# Designing an antibody against a DUF503 domain-containing protein

This site on a DUF503 domain-containing protein from Actinomycetota poses a mixed chemical problem. Its strands carry acidic, basic and hydrophobic side chains close together, so a binder must cover greasy surface without leaving buried charges unpaired.

Target sequence: MPAFVCLIEVRLHLNDSHDLKGKRKLLHSLKAQLRQRFGASVAEVDGHDTWQRTTLVCALVGGGDVGRRADDLERHVEARCPDGCIFERDLLSLADIRG

Starting antibody Fv: VH: EVQLVQSGAEVKKPGSSVKVSCKASGGTFRNYAISWVRQAPGQGLEWMGGITPIFDIINYAQKFQGRVTITADESTSTAYMELSSLRSEDTAVYYCARAAKGRSASFGSWGQGTLVTVSS VL: NFMLTQPHSVSESPGKTVTISCTRSSGAIFGNGVYWYQQRPGSAPTTVIYRDDNRASGVPDRFSGSIDSSSNSASLTISGLKTEDEADYYCQSSSLIHRAYVFGGGTKLTVL

Every structure and binding outcome here is computed by a model, and none is measured. Residues are numbered sequentially along each chain, rather than by an antibody scheme. Each candidate is compared with the working design, initially the starting antibody.

## Candidate 1

Problem: Heavy-chain I57 rests against target R11, heavy-chain S104 hydrogen-bonds to target E88, and light-chain I97 contacts target D90 and L92. What follows from heavy-chain I57F + S104G with light-chain I97T?

Solution: The edits are expected to hurt. The model cannot place the antibody reliably, so no single edit can be blamed.

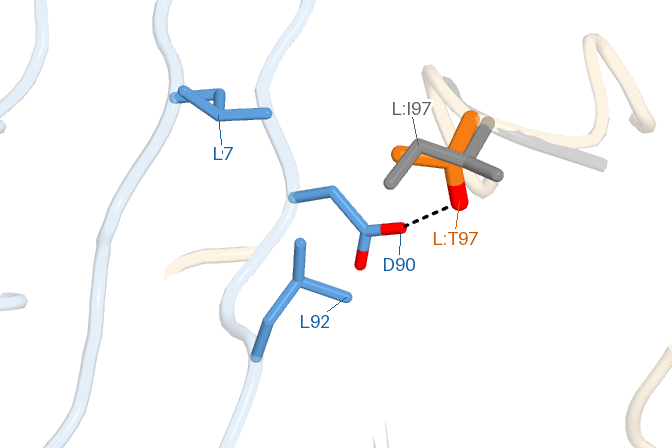
Light-chain I97T is shown near target L7, D90 and L92, with the old side chain gray, the new one orange and target residues blue. Throughout, dashed lines are the polar contacts of just the one model drawn; the text follows the consensus of the predictions, so the two can differ.

## Candidate 2

Problem: Heavy-chain S104 bonds to target E88, light-chain N32 to the target L91 backbone, and the light-chain I97 backbone to target D90. How does heavy-chain S104F with light-chain N32E + I97R fare?

Solution: By the model, it is less likely to bind. No dependable arrangement emerges, though phenylalanine cannot supply serine's hydroxyl, which may contribute.

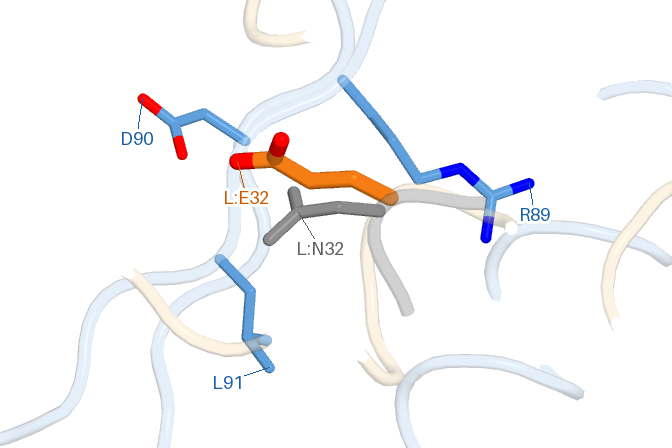
Light-chain N32E appears with target R89, D90 and L91.

## Candidate 3

Problem: Heavy-chain S104 meets target E88, light-chain F30 lies against target F4 and L91, and light-chain R51 forms salt bridges with target D71 and E74. What about heavy-chain S104Y with light-chain F30L + R51N?

Solution: Predicted binding becomes less likely, and the new contacts are uncertain. Removing a positive charge beside the acidic helix is one plausible cost.

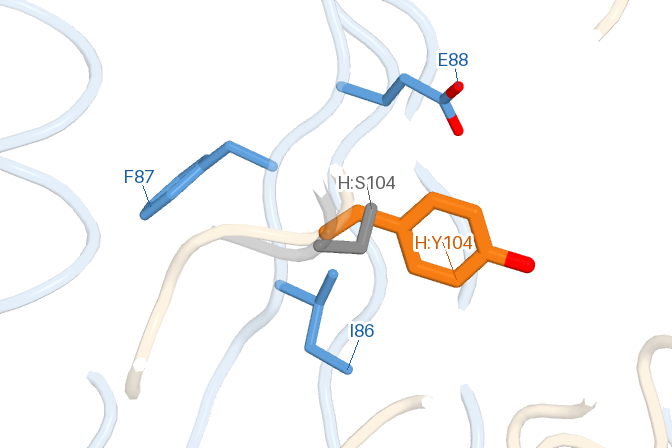
Heavy-chain S104Y appears with target I86, F87 and E88.

## Candidate 4

Problem: Heavy-chain R30 grazes target H13, heavy-chain R103 pairs with target E74, and light-chain F30 covers target F4 and L91. Does heavy-chain R30Q + R103M with light-chain F30R help or hurt?

Solution: It is expected to hurt, and yields no trustworthy complex. Methionine cannot keep the salt bridge, although that loss is not tested alone.

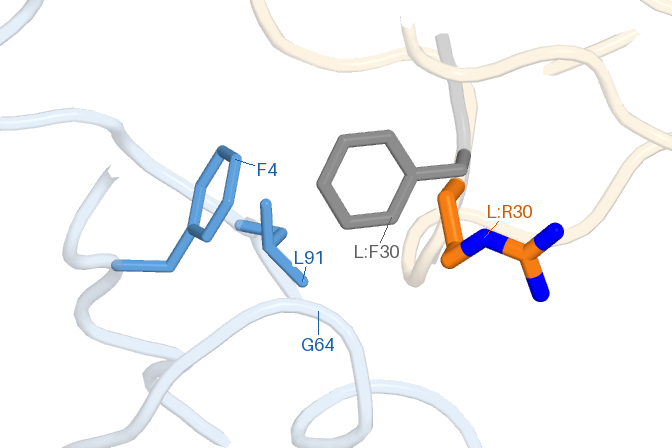
Light-chain F30R appears with target F4, G64 and L91.

## Candidate 5

Problem: Heavy-chain I54 leans on target H13, and its backbone bonds to target R53. What does heavy-chain I54L do?

Solution: The prediction is about level, so the working design stays. Leucine still meets H13, though the backbone bond is absent. These similarly sized hydrophobic residues seem interchangeable here.

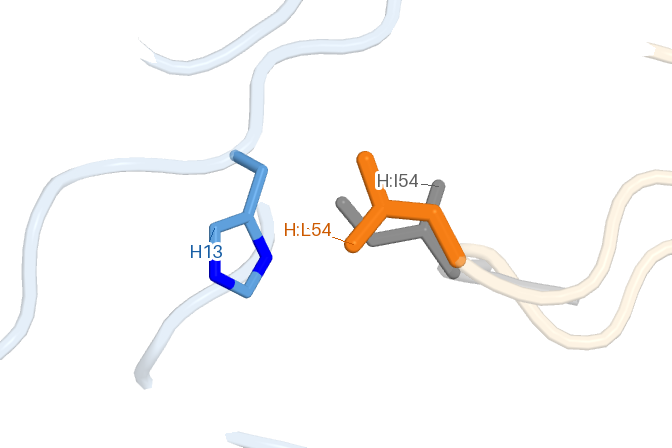
Heavy-chain I54L appears with target H13.

## Candidate 6

Problem: Heavy-chain N31 brushes target D83 and I86, light-chain A28 skims target F4, L91 and D96, and light-chain I97 sits against target D90 and L92. How does heavy-chain N31T with light-chain A28M + I97Y fare?

Solution: The model rates binding less likely and settles on no clear placement. The larger light-chain residues may crowd the target strand.

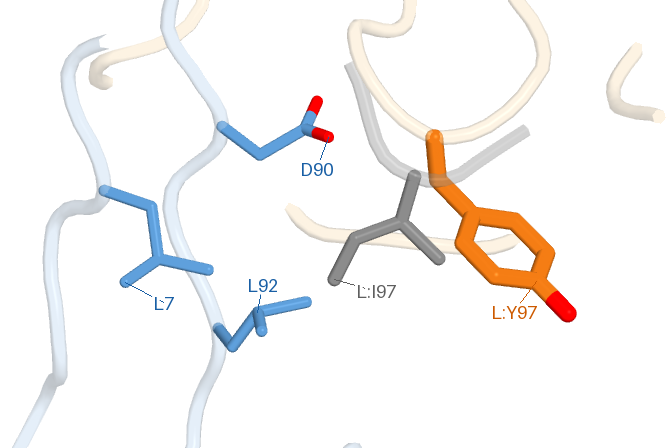
Light-chain I97Y appears with target L7, D90 and L92.

## Candidate 7

Problem: Heavy-chain I54 contacts target H13 and R53. Light-chain A28 grazes target L91, while light-chain N32 bonds to that residue's backbone. What follows from heavy-chain I54L with light-chain A28G + N32D?

Solution: This set is expected to help and becomes the working design. Heavy-chain L54 keeps the old contacts, light-chain G28 forms a backbone-to-backbone hydrogen bond with target L91, and light-chain D32 only brushes target F87 and R89. Packing is lost between heavy-chain F55 and target R53, and between light-chain F30 and target F4.

Since I54L alone is neutral, the light-chain edits probably supply the gain, perhaps because glycine lets the loop approach the strand.

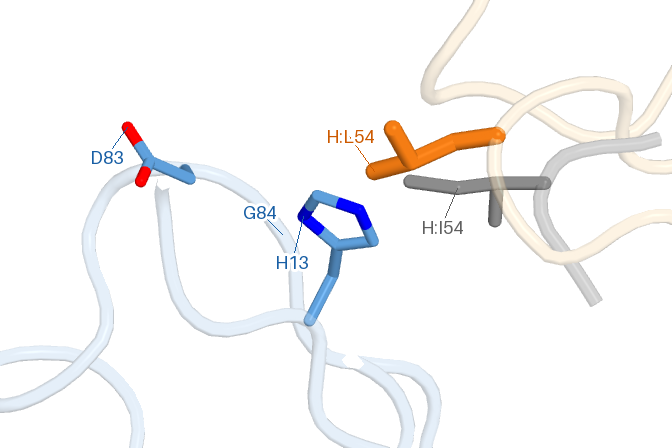
Heavy-chain I54L appears with target H13, D83 and G84.

## Candidate 8

Problem: Heavy-chain K101 skims target P82, heavy-chain G102 pairs backbones with target F87, and light-chain Y101 bonds to target E88. What about heavy-chain K101L + G102F with light-chain Y101N?

Solution: Binding is far less likely, by the model. The contacts are unresolved, but a ring replacing glycine could obstruct the backbone pairing.

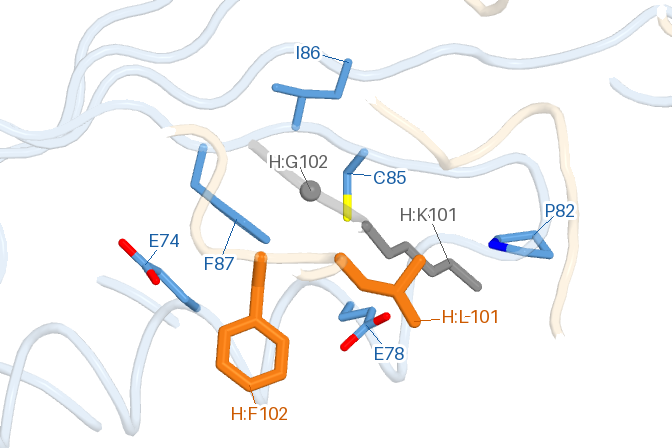
Heavy-chain K101L + G102F appears with target E74, E78, P82, C85, I86 and F87.

## Candidate 9

Problem: Heavy-chain I57 rests on target R11, while light-chain G31 and D32 lightly touch target R89 and nearby residues. How does heavy-chain I57V with light-chain G31P + D32G fare?

Solution: The combination is expected to hurt. No reliable geometry shows why, although moving glycine and adding rigid proline could reshape the light-chain loop.

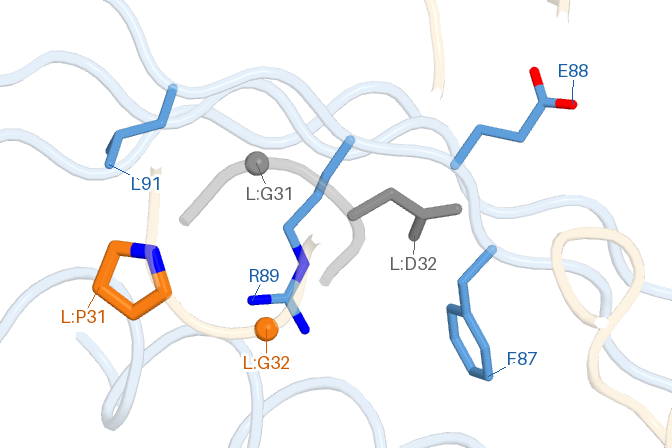
Light-chain G31P + D32G is laid onto the earlier design's pose, beside target F87, E88, R89 and L91.

## Candidate 10

Problem: Heavy-chain A105 has no lasting contact with the target. What does heavy-chain A105S do?

Solution: Predicted binding is essentially unchanged, and the edit is not kept. Serine makes no steady contact either, so its hydroxyl presumably adds little.

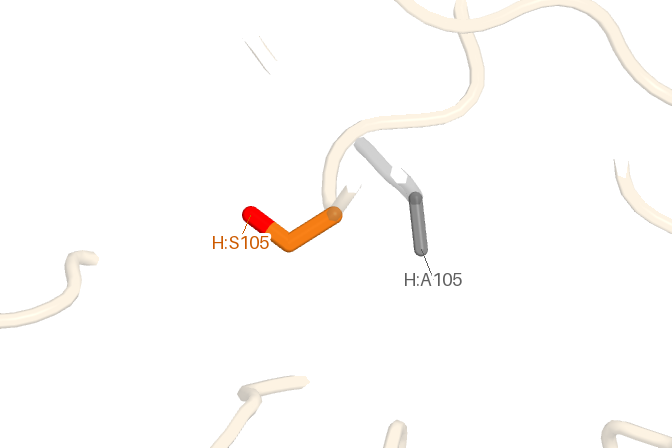
Heavy-chain A105S has no target residue close enough to be drawn.

## Candidate 11

Problem: Light-chain F30 now lies against target L91. Does light-chain F30G help or hurt?

Solution: The model finds it more likely to bind, and the working design takes the edit. Glycine only grazes L91, so the contacts do not explain the gain. A smaller, more flexible residue may ease the loop's fit.

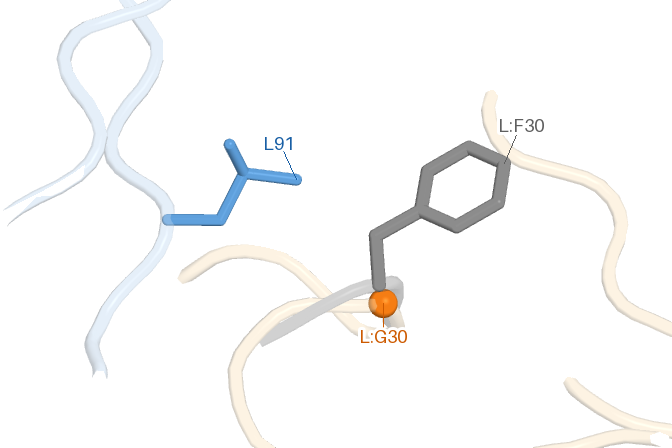
Light-chain F30G appears with target L91.

## Candidate 12

Problem: Heavy-chain G102 bonds to target F87, light-chain S95 brushes target D90, and light-chain L96 nestles among target L7, E9 and E88 through D90. What about heavy-chain G102I with light-chain S95K + L96H?

Solution: These edits are expected to hurt greatly, and leave the antibody's position uncertain. Added bulk at closely fitted positions is a possible cause.

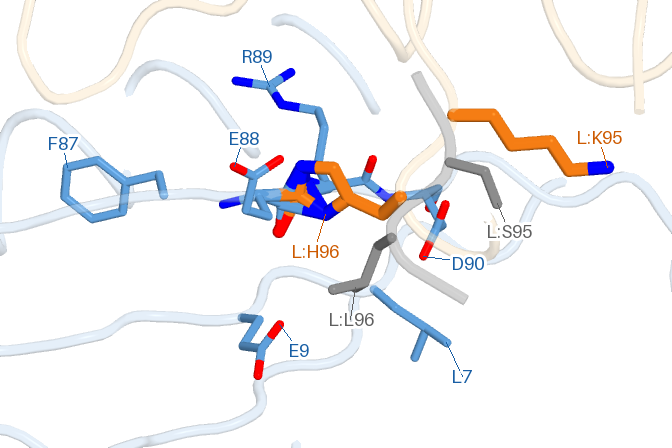
Light-chain S95K + L96H appears with target L7, E9 and F87 through D90.

## Candidate 13

Problem: Light-chain G28 pairs backbones with target L91, light-chain D32 rests on target R89, and light-chain S95 skims target D90. What follows from light-chain G28L + D32E + S95Y?

Solution: The modelled chance of binding falls sharply, with no dependable complex. Every edit enlarges a side chain, which may push the loops off the strand.

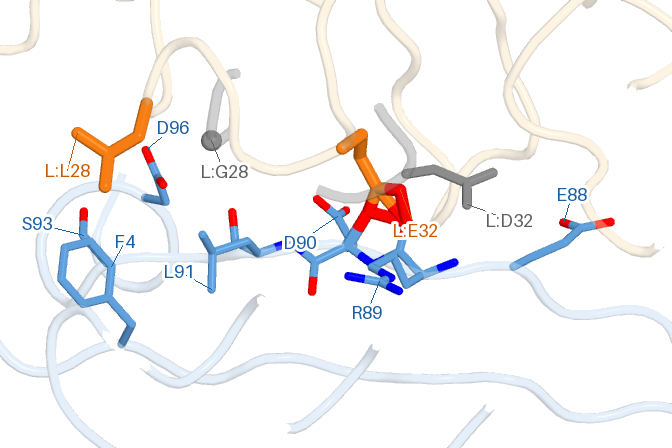
Light-chain G28L + D32E appears with target F4, E88 through L91, S93 and D96.

## Candidate 14

Problem: Light-chain D32 sits against target R89. What does light-chain D32Q do?

Solution: It is expected to hurt. Glutamine contacts target E88 and R89 and bonds to the R89 backbone. However, salt bridges disappear between light-chain R24 and target D90, and between light-chain R51 and target D71. The longer, neutral residue may gain local contacts at the expense of the wider fit.

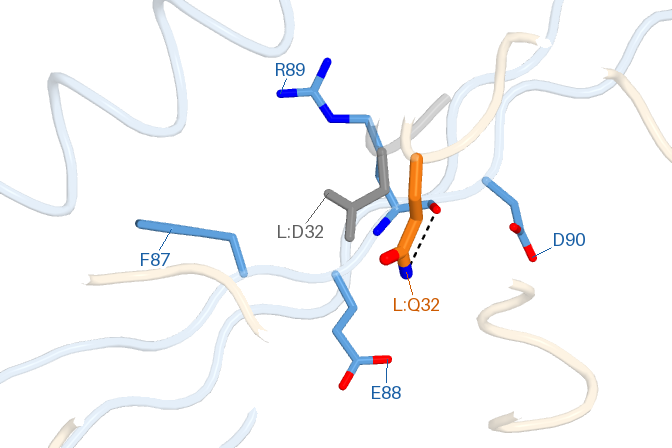
Light-chain D32Q appears with target F87, E88, R89 and D90.

## Candidate 15

Problem: Heavy-chain F55 spans target R11, L12, H13, R53 and I86. Heavy-chain G102 bonds to target F87, and light-chain I97 meets target D90 and L92. How does heavy-chain F55L + G102V with light-chain I97L fare?

Solution: By the model, it is far less likely to bind. Without a reliable structure, lost aromatic surface and crowding at the former glycine both remain possible explanations.

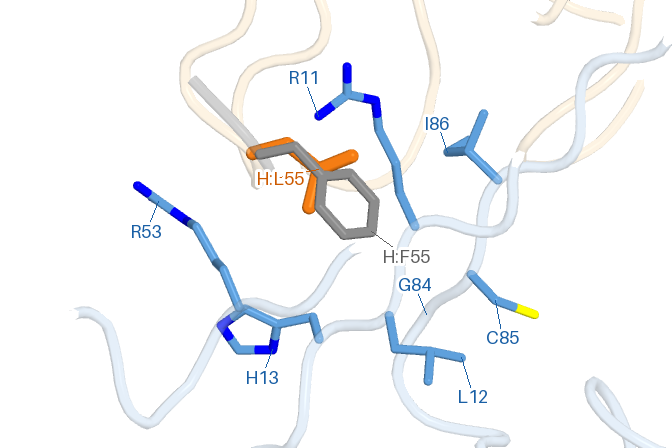
Heavy-chain F55L is laid onto the earlier design's pose, beside target R11, L12, H13, R53 and G84 through I86.

## Candidate 16

Problem: Heavy-chain I57 leans on target R11, light-chain N54 has no steady target partner, and light-chain Y101 bonds to target E88. What about heavy-chain I57V with light-chain N54K + Y101I?

Solution: The edits are expected to help and enter the working design. Valine retains the R11 contact, while neither new light-chain residue steadily touches the target. Light-chain D32 gains packing against target E88 and a bond to the target R89 backbone. The benefit may therefore be indirect, and no edit earns it alone.

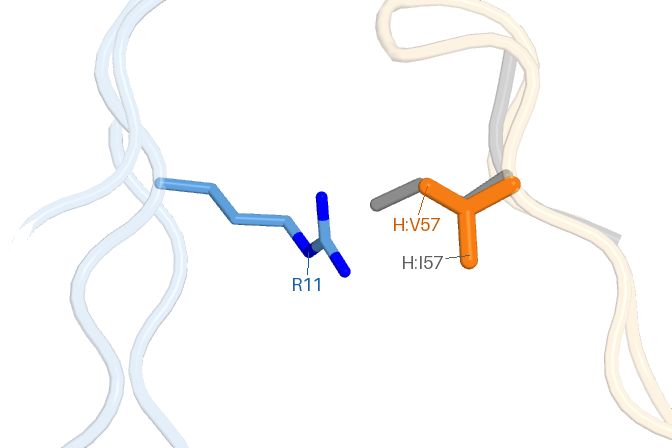
Heavy-chain I57V appears with target R11.

## Candidate 17

Problem: Heavy-chain R103 pairs with target E74 and rests on F87, near the like-charged target R89. Light-chain D32 and L96 both contact target E88 and R89. What follows from heavy-chain R103E with light-chain D32L + L96I?

Solution: Predicted binding becomes much less likely, and no clear placement emerges. Glutamate could repel target E74, though the light-chain edits may also contribute.

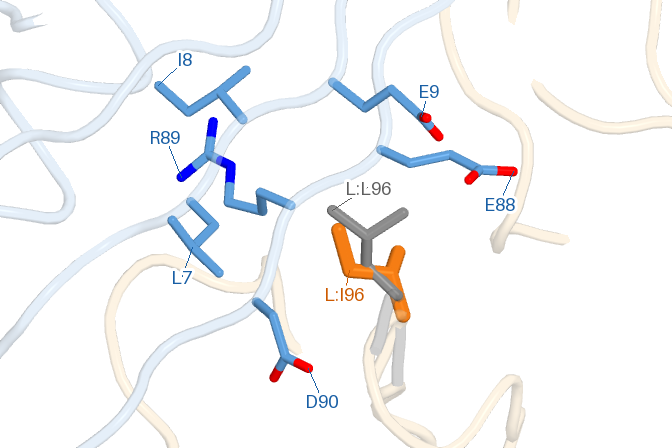
Light-chain L96I appears with target L7, I8, E9, E88, R89 and D90.

## What this target wants

The best design is candidate 16, carrying heavy-chain I54L + I57V and light-chain A28G + F30G + N32D + N54K + Y101I. By the model, it is far more likely to bind than the start, with moderate confidence in its interface.

Final sequence: VH: EVQLVQSGAEVKKPGSSVKVSCKASGGTFRNYAISWVRQAPGQGLEWMGGITPLFDVINYAQKFQGRVTITADESTSTAYMELSSLRSEDTAVYYCARAAKGRSASFGSWGQGTLVTVSS VL: NFMLTQPHSVSESPGKTVTISCTRSSGGIGGDGVYWYQQRPGSAPTTVIYRDDKRASGVPDRFSGSIDSSSNSASLTISGLKTEDEADYYCQSSSLIHRAIVFGGGTKLTVL

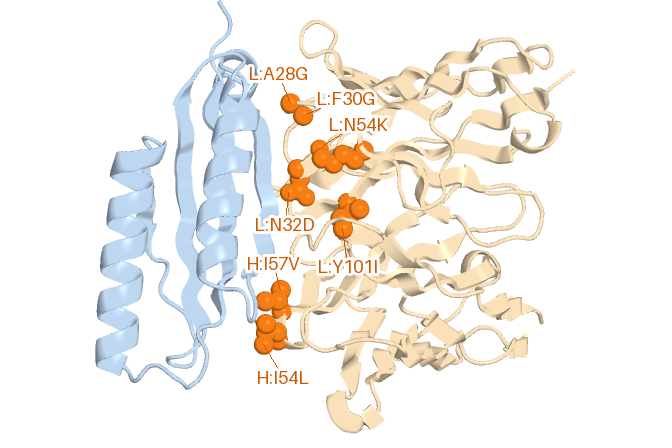
The whole final complex shows the target in pale blue and the binder in pale orange, with side chains that differ from the start as orange spheres.

The predictions favor close backbone contact along the target strand: heavy-chain G102 with target F87, light-chain G28 with target L91, and light-chain L96 and I97 with target D90. They also favor glycine at light-chain 30 and a short aspartate at light-chain 32.

Hydrophobic packing comes from aromatic heavy-chain F55 and aliphatic L54 and V57 around target R11 through H13, and from light-chain L96 and I97 near target L7. Positive heavy-chain R103 and light-chain R51 face the acidic helix at target E74, while light-chain R99 pairs with target E9. Small hydroxyl residues, heavy-chain S104 and light-chain S95, bond to target E88 and D90 respectively.

The predictions disfavor enlarging these glycines and serines, removing the arginines facing the helix, or replacing heavy-chain F55 or light-chain L96 and I97. Those warnings come from combined edits and remain tentative. The preferences for glycine over phenylalanine at light-chain 30, and aspartate over glutamine at light-chain 32, rest on edits tested alone.